Side-chain edits in a minibinder against an archaeal nucleoside diphosphate kinase

The target was an archaeal nucleoside diphosphate kinase, an enzyme that transfers phosphate between nucleotides. Its binding site spanned helices and loops, mixing hydrophobic side chains with many basic ones.

Target sequence: MKTLIIIKPSAVERGIIGEILSRFERQGIRISALRIINMSKKQAEKLYAVHKGKQFYNKLIEHMTSYPVVVAVLDVDFPNPDDAIKLVRKIIGVTNPLEADMGTIRGDFGLRIDRNIIHASDSVESAEYEIPIFFSKEEFVTYD

Starting minibinder, 71 residues: WLEDFVDKDHSLPEYVAMLQRTYDAFKNNRGVPAIEKLVRQAKPLLRRAARGEATAAQVQDLLIDFTVEFV

Folding the sequences together gives this model.
């Protein structure tokens, strides 16, 4: 199954794109499409449509469009698509103050309560909505 | 907490209290330059607020800057 990740401006600015991608590849997850882009206003508005009208919305759009980001489609060979989404989000992880979540992206590079040096689709439905914002089906590769 | 907070209107003291809480949560953060920058901005703004020299809009604006790093 395919899901979307976005390596956000602060991670790109830190120069940790390669470290983030390697965390997925070490788990046997394949990259089906990969681009570094200047996200357009239209793309950001589609991605964050749920936040339209919130007081932080305009700054959020500005933040995501003012610095390069990496968009990627991950191909997770997993029998249950919902479990594939959970695996990707678990690799991203959270910081655990009592026990370090070592080996997770958020645990290694994130803040104590941080959510996001990286975006990952939170459901199969979200992945189906979010991927076409950035990629067409012709851009995907397969591995044999 | 921060996303829900900034989506509503508050008094200046409420904004200042949240910025103090946000500063305390991140003041020892290392390795995220964008957050370190915001922390460096927060301390002088809190000092100005204590002297009555800050507006609600100024404090709200910085809290929004923190929020967009996490949404």
């Amino acid at each position: 199954m395919k899901t979307l990740i976005i390596i956000k401006p602060s991670a790109v600015e830190r120069g940790i794109i390669g470290e983030i991608l390697s965390r997925f590849e070490r788990q046997g997850i394949r990259i089906s499409a990969l681009r570094i882009i200047n996200m357009s206003k239209k793309q950001a508005e589609k991605l964050y449509a749920v936040h339209k009208g919130k007081q932080f919305y305009n700054k959020l759009i500005e933040h995501m469009t003012s610095y390069p980001v990496v968009v990627a489609v991950l191909d997770v060979d997993f029998p249950n698509p919902d479990d594939a989404i959970k695996l990707v989000r678990k690799i991203i992880g959270v910081t655990n103050p009592l026990e370090a979540d070592m080996g997770t992206i958020r645990g290694d590079f994130g803040l104590r309560i941080d959510r996001n040096i990286i975006h990952a689709s939170d459901s199969v439905e979200s992945a189906e909505y979010e991927i076409p914002i950035f990629f067409s089906k012709e851009e995907f590769v397969t591995y044999d | 907490w921060l996303e829900d907070f900034v989506d509503k209107d508050h008094s200046l003291p409420e904004y200042v209290a949240m910025l103090q809480r946000t500063y305390d949560a991140f003041k020892n953060n290392r390795g995220v330059p964008a957050i370190e920058k915001l922390v460096r901005q927060a301390k002088p703004l809190l000092r100005r607020a204590a002297r009555g020299e800050a507006t609600a809009a100024q404090v709200q604006d910085l809290l929004i800057d923190f929020t967009v790093e996490f949404v």

Initially, binder helices 1 and 4 met around target Phe56, with helix 4 also covering target Lys59 and Leu60, while several binder side chains gathered on target Leu111. Every structure and binding effect described here was predicted by computation, not measured. Each mutant was made from the best design so far and compared with it.

(1) Following Phe70Met, predicted binding to the target was essentially unaltered. In helix 4, the phenylalanine had rested against target Leu111 and Asp114; methionine lay against target Arg112 instead, and binder Asp7 lost a hydrogen bond to the backbone of target Gln55. Another large hydrophobic side chain apparently sufficed, but the edit was not kept.

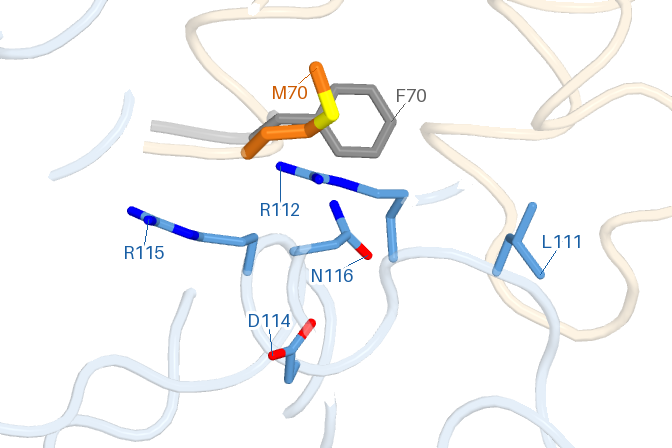
Phe70Met with target Leu111, Arg112 and Asp114, showing the old side chain in gray, the new in orange and target residues in blue. Each close-up shows one of several predicted models, with close polar atoms joined by dashes; the text goes by what most predictions agree on, which may be fewer bonds.

(2) The Pro33Ile variant was much like the starting design in modelled binding. Proline in helix 3 had leaned on target Arg14, whereas isoleucine only grazed target Glu13, suggesting that the proline contact contributed little. Proline stayed.

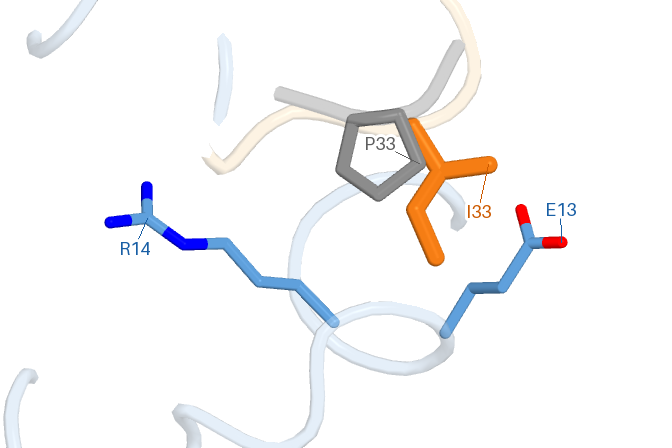
Pro33Ile beside target Glu13 and Arg14.

(3) Were Ala25Gln adopted, the target was expected to be held about equally tightly. The backbone of this helix 2 residue had hydrogen-bonded to target Arg112, but glutamine made no lasting contact. That bond seemed dispensable, and the edit was set aside.

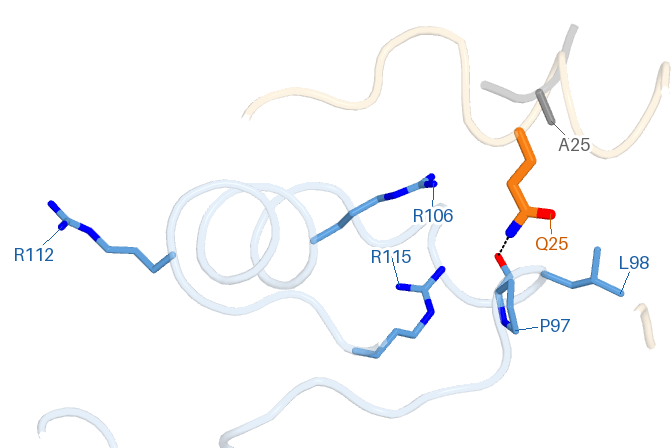
Ala25Gln with target Pro97, Leu98, Arg106, Arg112 and Arg115.

(4) In mutant Glu3Gln, computed binding was roughly preserved. Acid and amide alike lay against target Phe56 from helix 1, so this packing probably did not need the charge. Binder Asp7 again lost its bond to the backbone of target Gln55. Glutamate was retained.

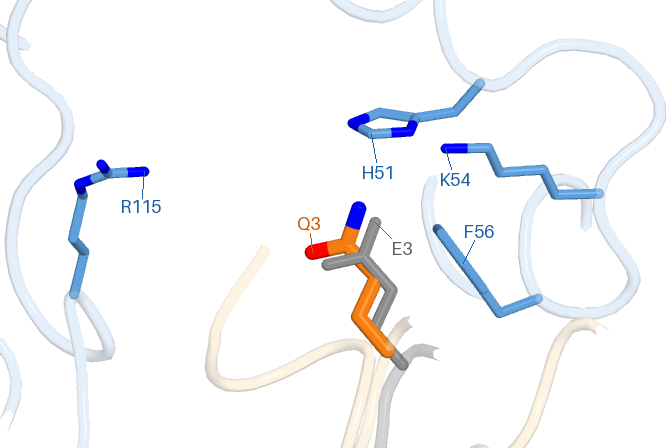
Glu3Gln with target His51, Lys54, Phe56 and Arg115.

(5) Following Asp7Glu, predicted binding hardly changed. In helix 1, the longer acid still touched target Lys54 and bonded to the backbone of Gln55, and it also reached target Phe56. A hydrogen bond from the binder backbone to target Gln55 passed from position 7 to Val6. The exchange appeared even, and aspartate stayed.

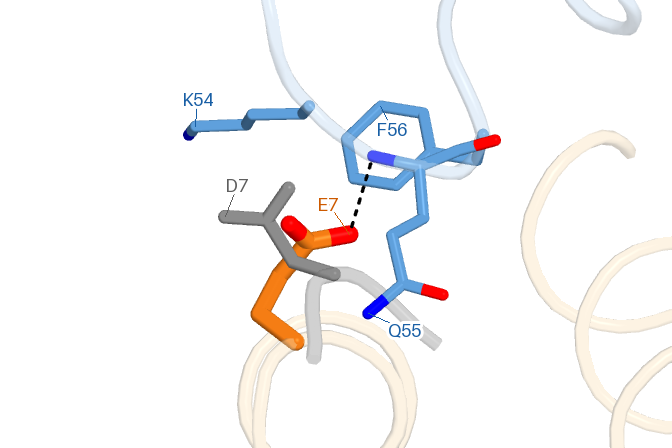
Asp7Glu beside target Lys54, Gln55 and Phe56.

(6) The Phe26Asn variant was about level with the starting design in computed binding. The helix 2 ring had nestled against target Leu111 and Ile113; the small, polar asparagine found no regular partner, and binder Asp7 lost its hydrogen bonds to target Gln55. The contacts did not explain why these losses cost so little. The starting design remained in place.

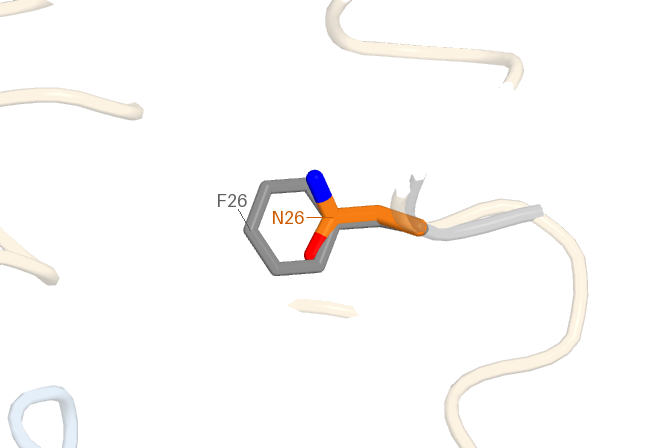
Phe26Asn, with the old binder superimposed on the new pose and no target residue near enough to draw.

(7) Were Lys37Arg adopted, the target was predicted to be held far more tightly. Lysine in helix 3 had made no persistent contact, but arginine formed a salt bridge with target Glu13. The binder also shifted on the target, and its Glu69 gained a hydrogen bond to target Asn116. Since the charge was unchanged, arginine's reach and broad guanidinium group probably made the difference. The edit was carried forward.

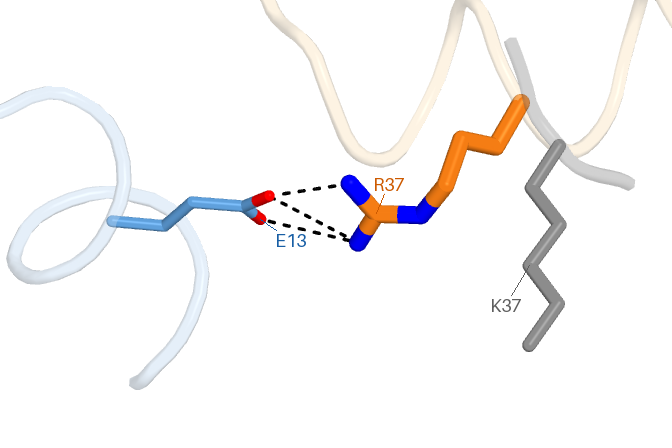
Lys37Arg beside target Glu13.

(8) In mutant Ala34Asn, predicted binding was greatly diminished. Alanine in helix 3 had just brushed target Ser10 and Glu13; with asparagine, the binder could not be placed reliably. There may have been too little room for a larger side chain. Alanine was retained.

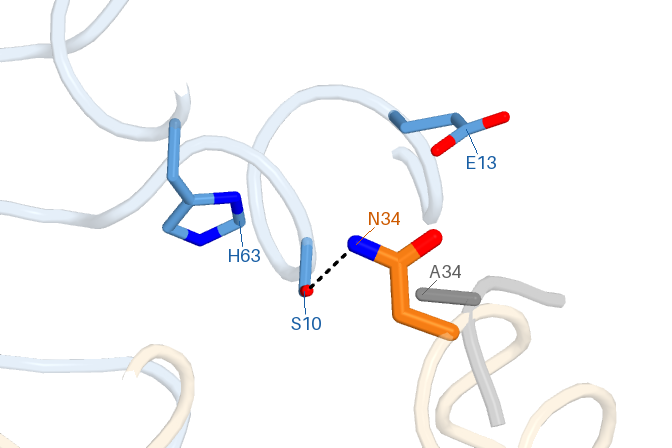
Ala34Asn with target Ser10, Glu13 and His63.

(9) Following Asp7Tyr, modelled binding was sharply reduced. Aspartate had lain against target Lys54 and hydrogen-bonded to Gln55, but the mutant gave no dependable arrangement to inspect. Given the earlier tolerance of glutamate, this target loop seemed to suit a slender acid better than a bulky ring. The edit was dropped.

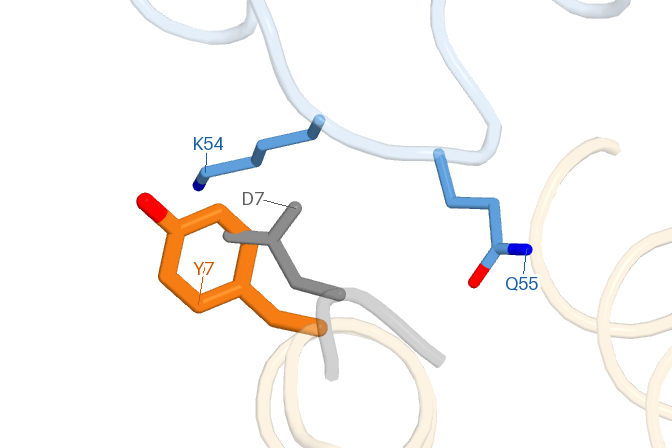
Asp7Tyr beside target Lys54 and Gln55.

(10) The Gly31Pro variant was a weaker predicted binder than the best design so far. This loop position kept its backbone hydrogen bond to target Arg14, but binder Trp1 and Arg21 came away from target Phe109. Binder Glu69 traded a hydrogen bond with target Asn116 for one with Ser10, and binder Val71 reached target Tyr48. Proline's rigid backbone may have altered how the whole binder sat. Glycine stayed.

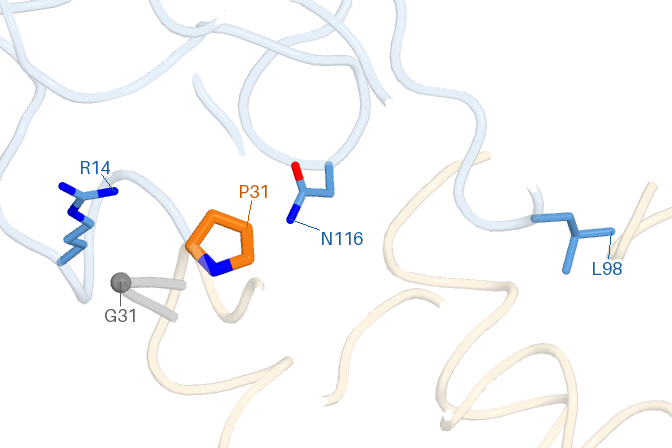
Gly31Pro with target Arg14, Leu98 and Asn116.

(11) Were Trp1Ser adopted, the target was expected to be held much more tightly. The terminal tryptophan had pressed against target Asp108 and Phe109, whereas serine only skimmed Phe109 and Gly110. However, binder Leu2 gained a backbone-to-backbone hydrogen bond with target Phe109. Removing the large ring plausibly let the two main chains approach. Serine joined Arg37 in the best design so far.

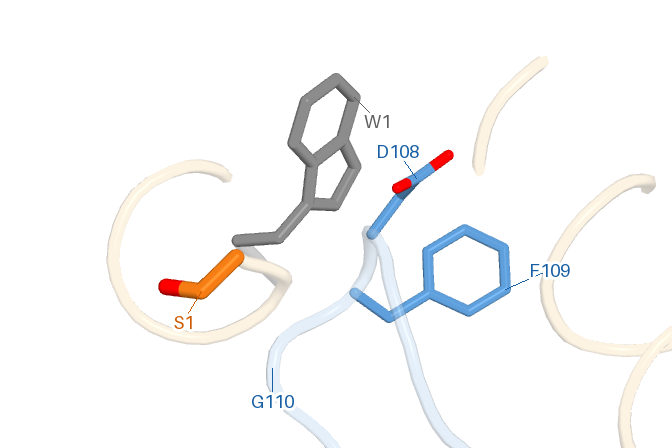
Trp1Ser beside target Asp108, Phe109 and Gly110.

(12) In the mutant combining Gln60Gly and Asp65Glu, computed binding was largely preserved. In helix 4, glycine gave up the hydrogen bond to target Gln55. Glu65 touched target Lys59 without the salt bridge that aspartate had made, and binder Asp61 lost its bridge to the same lysine. These polar contacts perhaps mattered little, although one edit could have offset the other. Neither was kept.

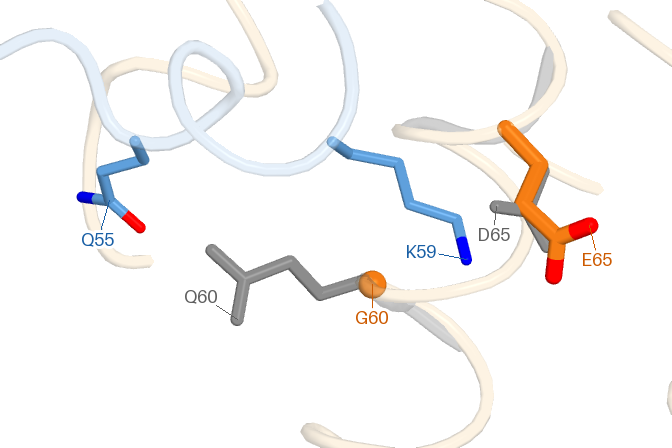
Gln60Gly and Asp65Glu with target Gln55 and Lys59.

(13) Following Lys8Tyr and Phe70Asp together, predicted binding fell steeply. The binder's loop lysine had scarcely met target Gln55, while its Phe70 had lain against target Leu111 and Asn116, with a backbone hydrogen bond to Arg115. No trustworthy complex emerged for the mutant. Replacing a packed ring with a short acid was a plausible cause, but the two effects could not be separated. Both edits were discarded.

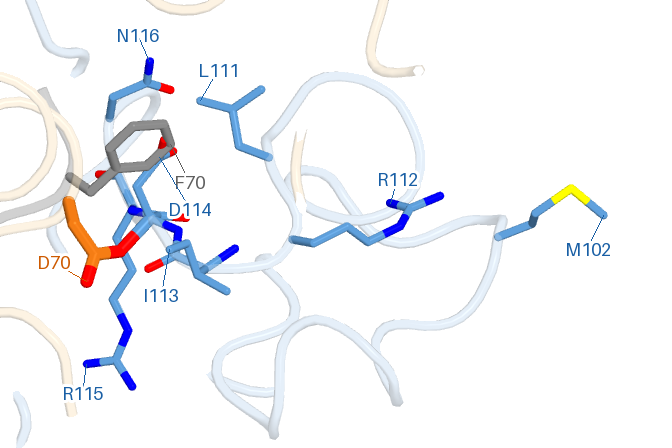
Phe70Asp with target residues including Leu111, Arg115 and Asn116.

(14) The variant carrying Phe26Leu and Asn29Val was a stronger predicted binder than the best design so far. In helix 2, leucine kept the ring's contacts with target Ile105 and Leu111 but gave up Met102. In the following loop, a glancing contact from position 29 moved from target Ile105 to Met102. Binder Glu3 also gained a salt bridge with target Arg115. Aliphatic side chains may have fitted the hydrophobic patch better, though neither edit could be credited alone. Both were carried forward.

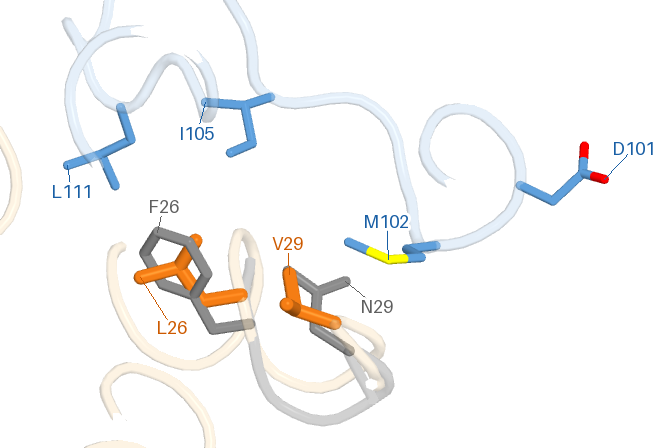
Phe26Leu and Asn29Val with target Met102, Ile105 and Leu111.

(15) Were Val71Tyr adopted, the target was predicted to be held far more weakly. The terminal valine had sat among target His51, Phe56 and Leu60, its backbone bonded to target Lys8. Tyrosine kept all of this, reached target Tyr48 and hydrogen-bonded to His51. The contacts therefore did not explain the loss, although crowding was possible. Valine stayed.

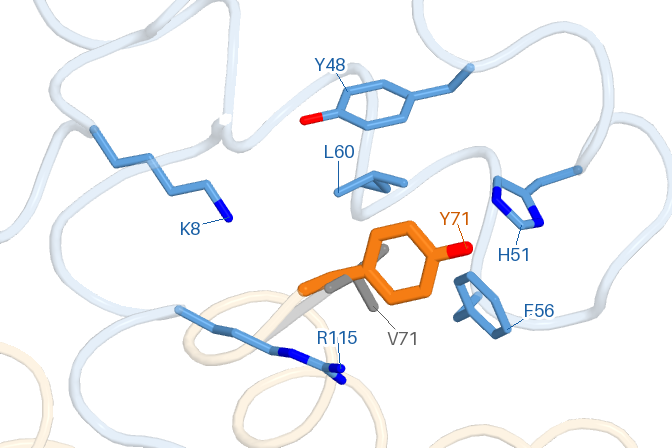
Val71Tyr with target Lys8, Tyr48, His51, Phe56 and Leu60.

(16) In mutant Phe70Glu, modelled binding was severely diminished. Glutamate formed a salt bridge with target Arg115 but forfeited the ring's packing against target Leu111, Arg112 and Asn116. Binder Glu3 lost its own bridge to Arg115, and binder Leu2 and Glu69 lost backbone bonds to target Phe109 and Asn116, respectively. Since methionine had been tolerated, albeit before the binder shifted, the position appeared to need hydrophobic bulk despite its basic neighbors. The edit was rejected.

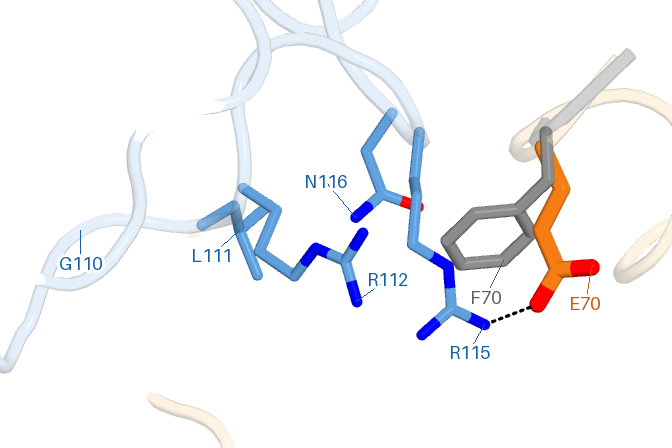
Phe70Glu with target Leu111, Arg112, Arg115 and Asn116.

The best design overall carried Trp1Ser, Phe26Leu, Asn29Val and Lys37Arg. It was predicted to bind far better than the start, and its interface was modelled with confidence.

Final sequence: SLEDFVDKDHSLPEYVAMLQRTYDALKNVRGVPAIERLVRQAKPLLRRAARGEATAAQVQDLLIDFTVEFV

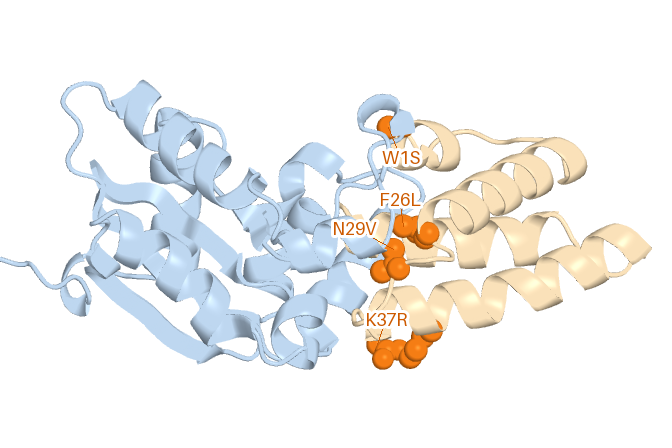
The final complex, with the target in pale blue, the binder in pale orange and side chains differing from the start as orange spheres.

Taken together, the predictions favored a binder that covered two hydrophobic regions. Binder Val6, Ile64, Thr67, Val68 and Val71 gathered around target Phe56 and Leu60, while binder Leu2, Met18, Leu26 and Phe70 covered the region of target Ile105, Phe109 and Leu111. The largest predicted gains came from arginine at binder position 37, paired with target Glu13, and a small residue at position 1, beside a backbone bond to target Phe109. Leucine at 26 and valine at 29 helped as a pair.

Elsewhere in the binder, the predictions favored an acid at 7, glycine at 31, alanine at 34, a large hydrophobic side chain at 70 and compact valine at 71. They disfavored tyrosine at 7 or 71, proline at 31, asparagine at 34 and an acid at 70, even where the replacement offered a new hydrogen bond or salt bridge.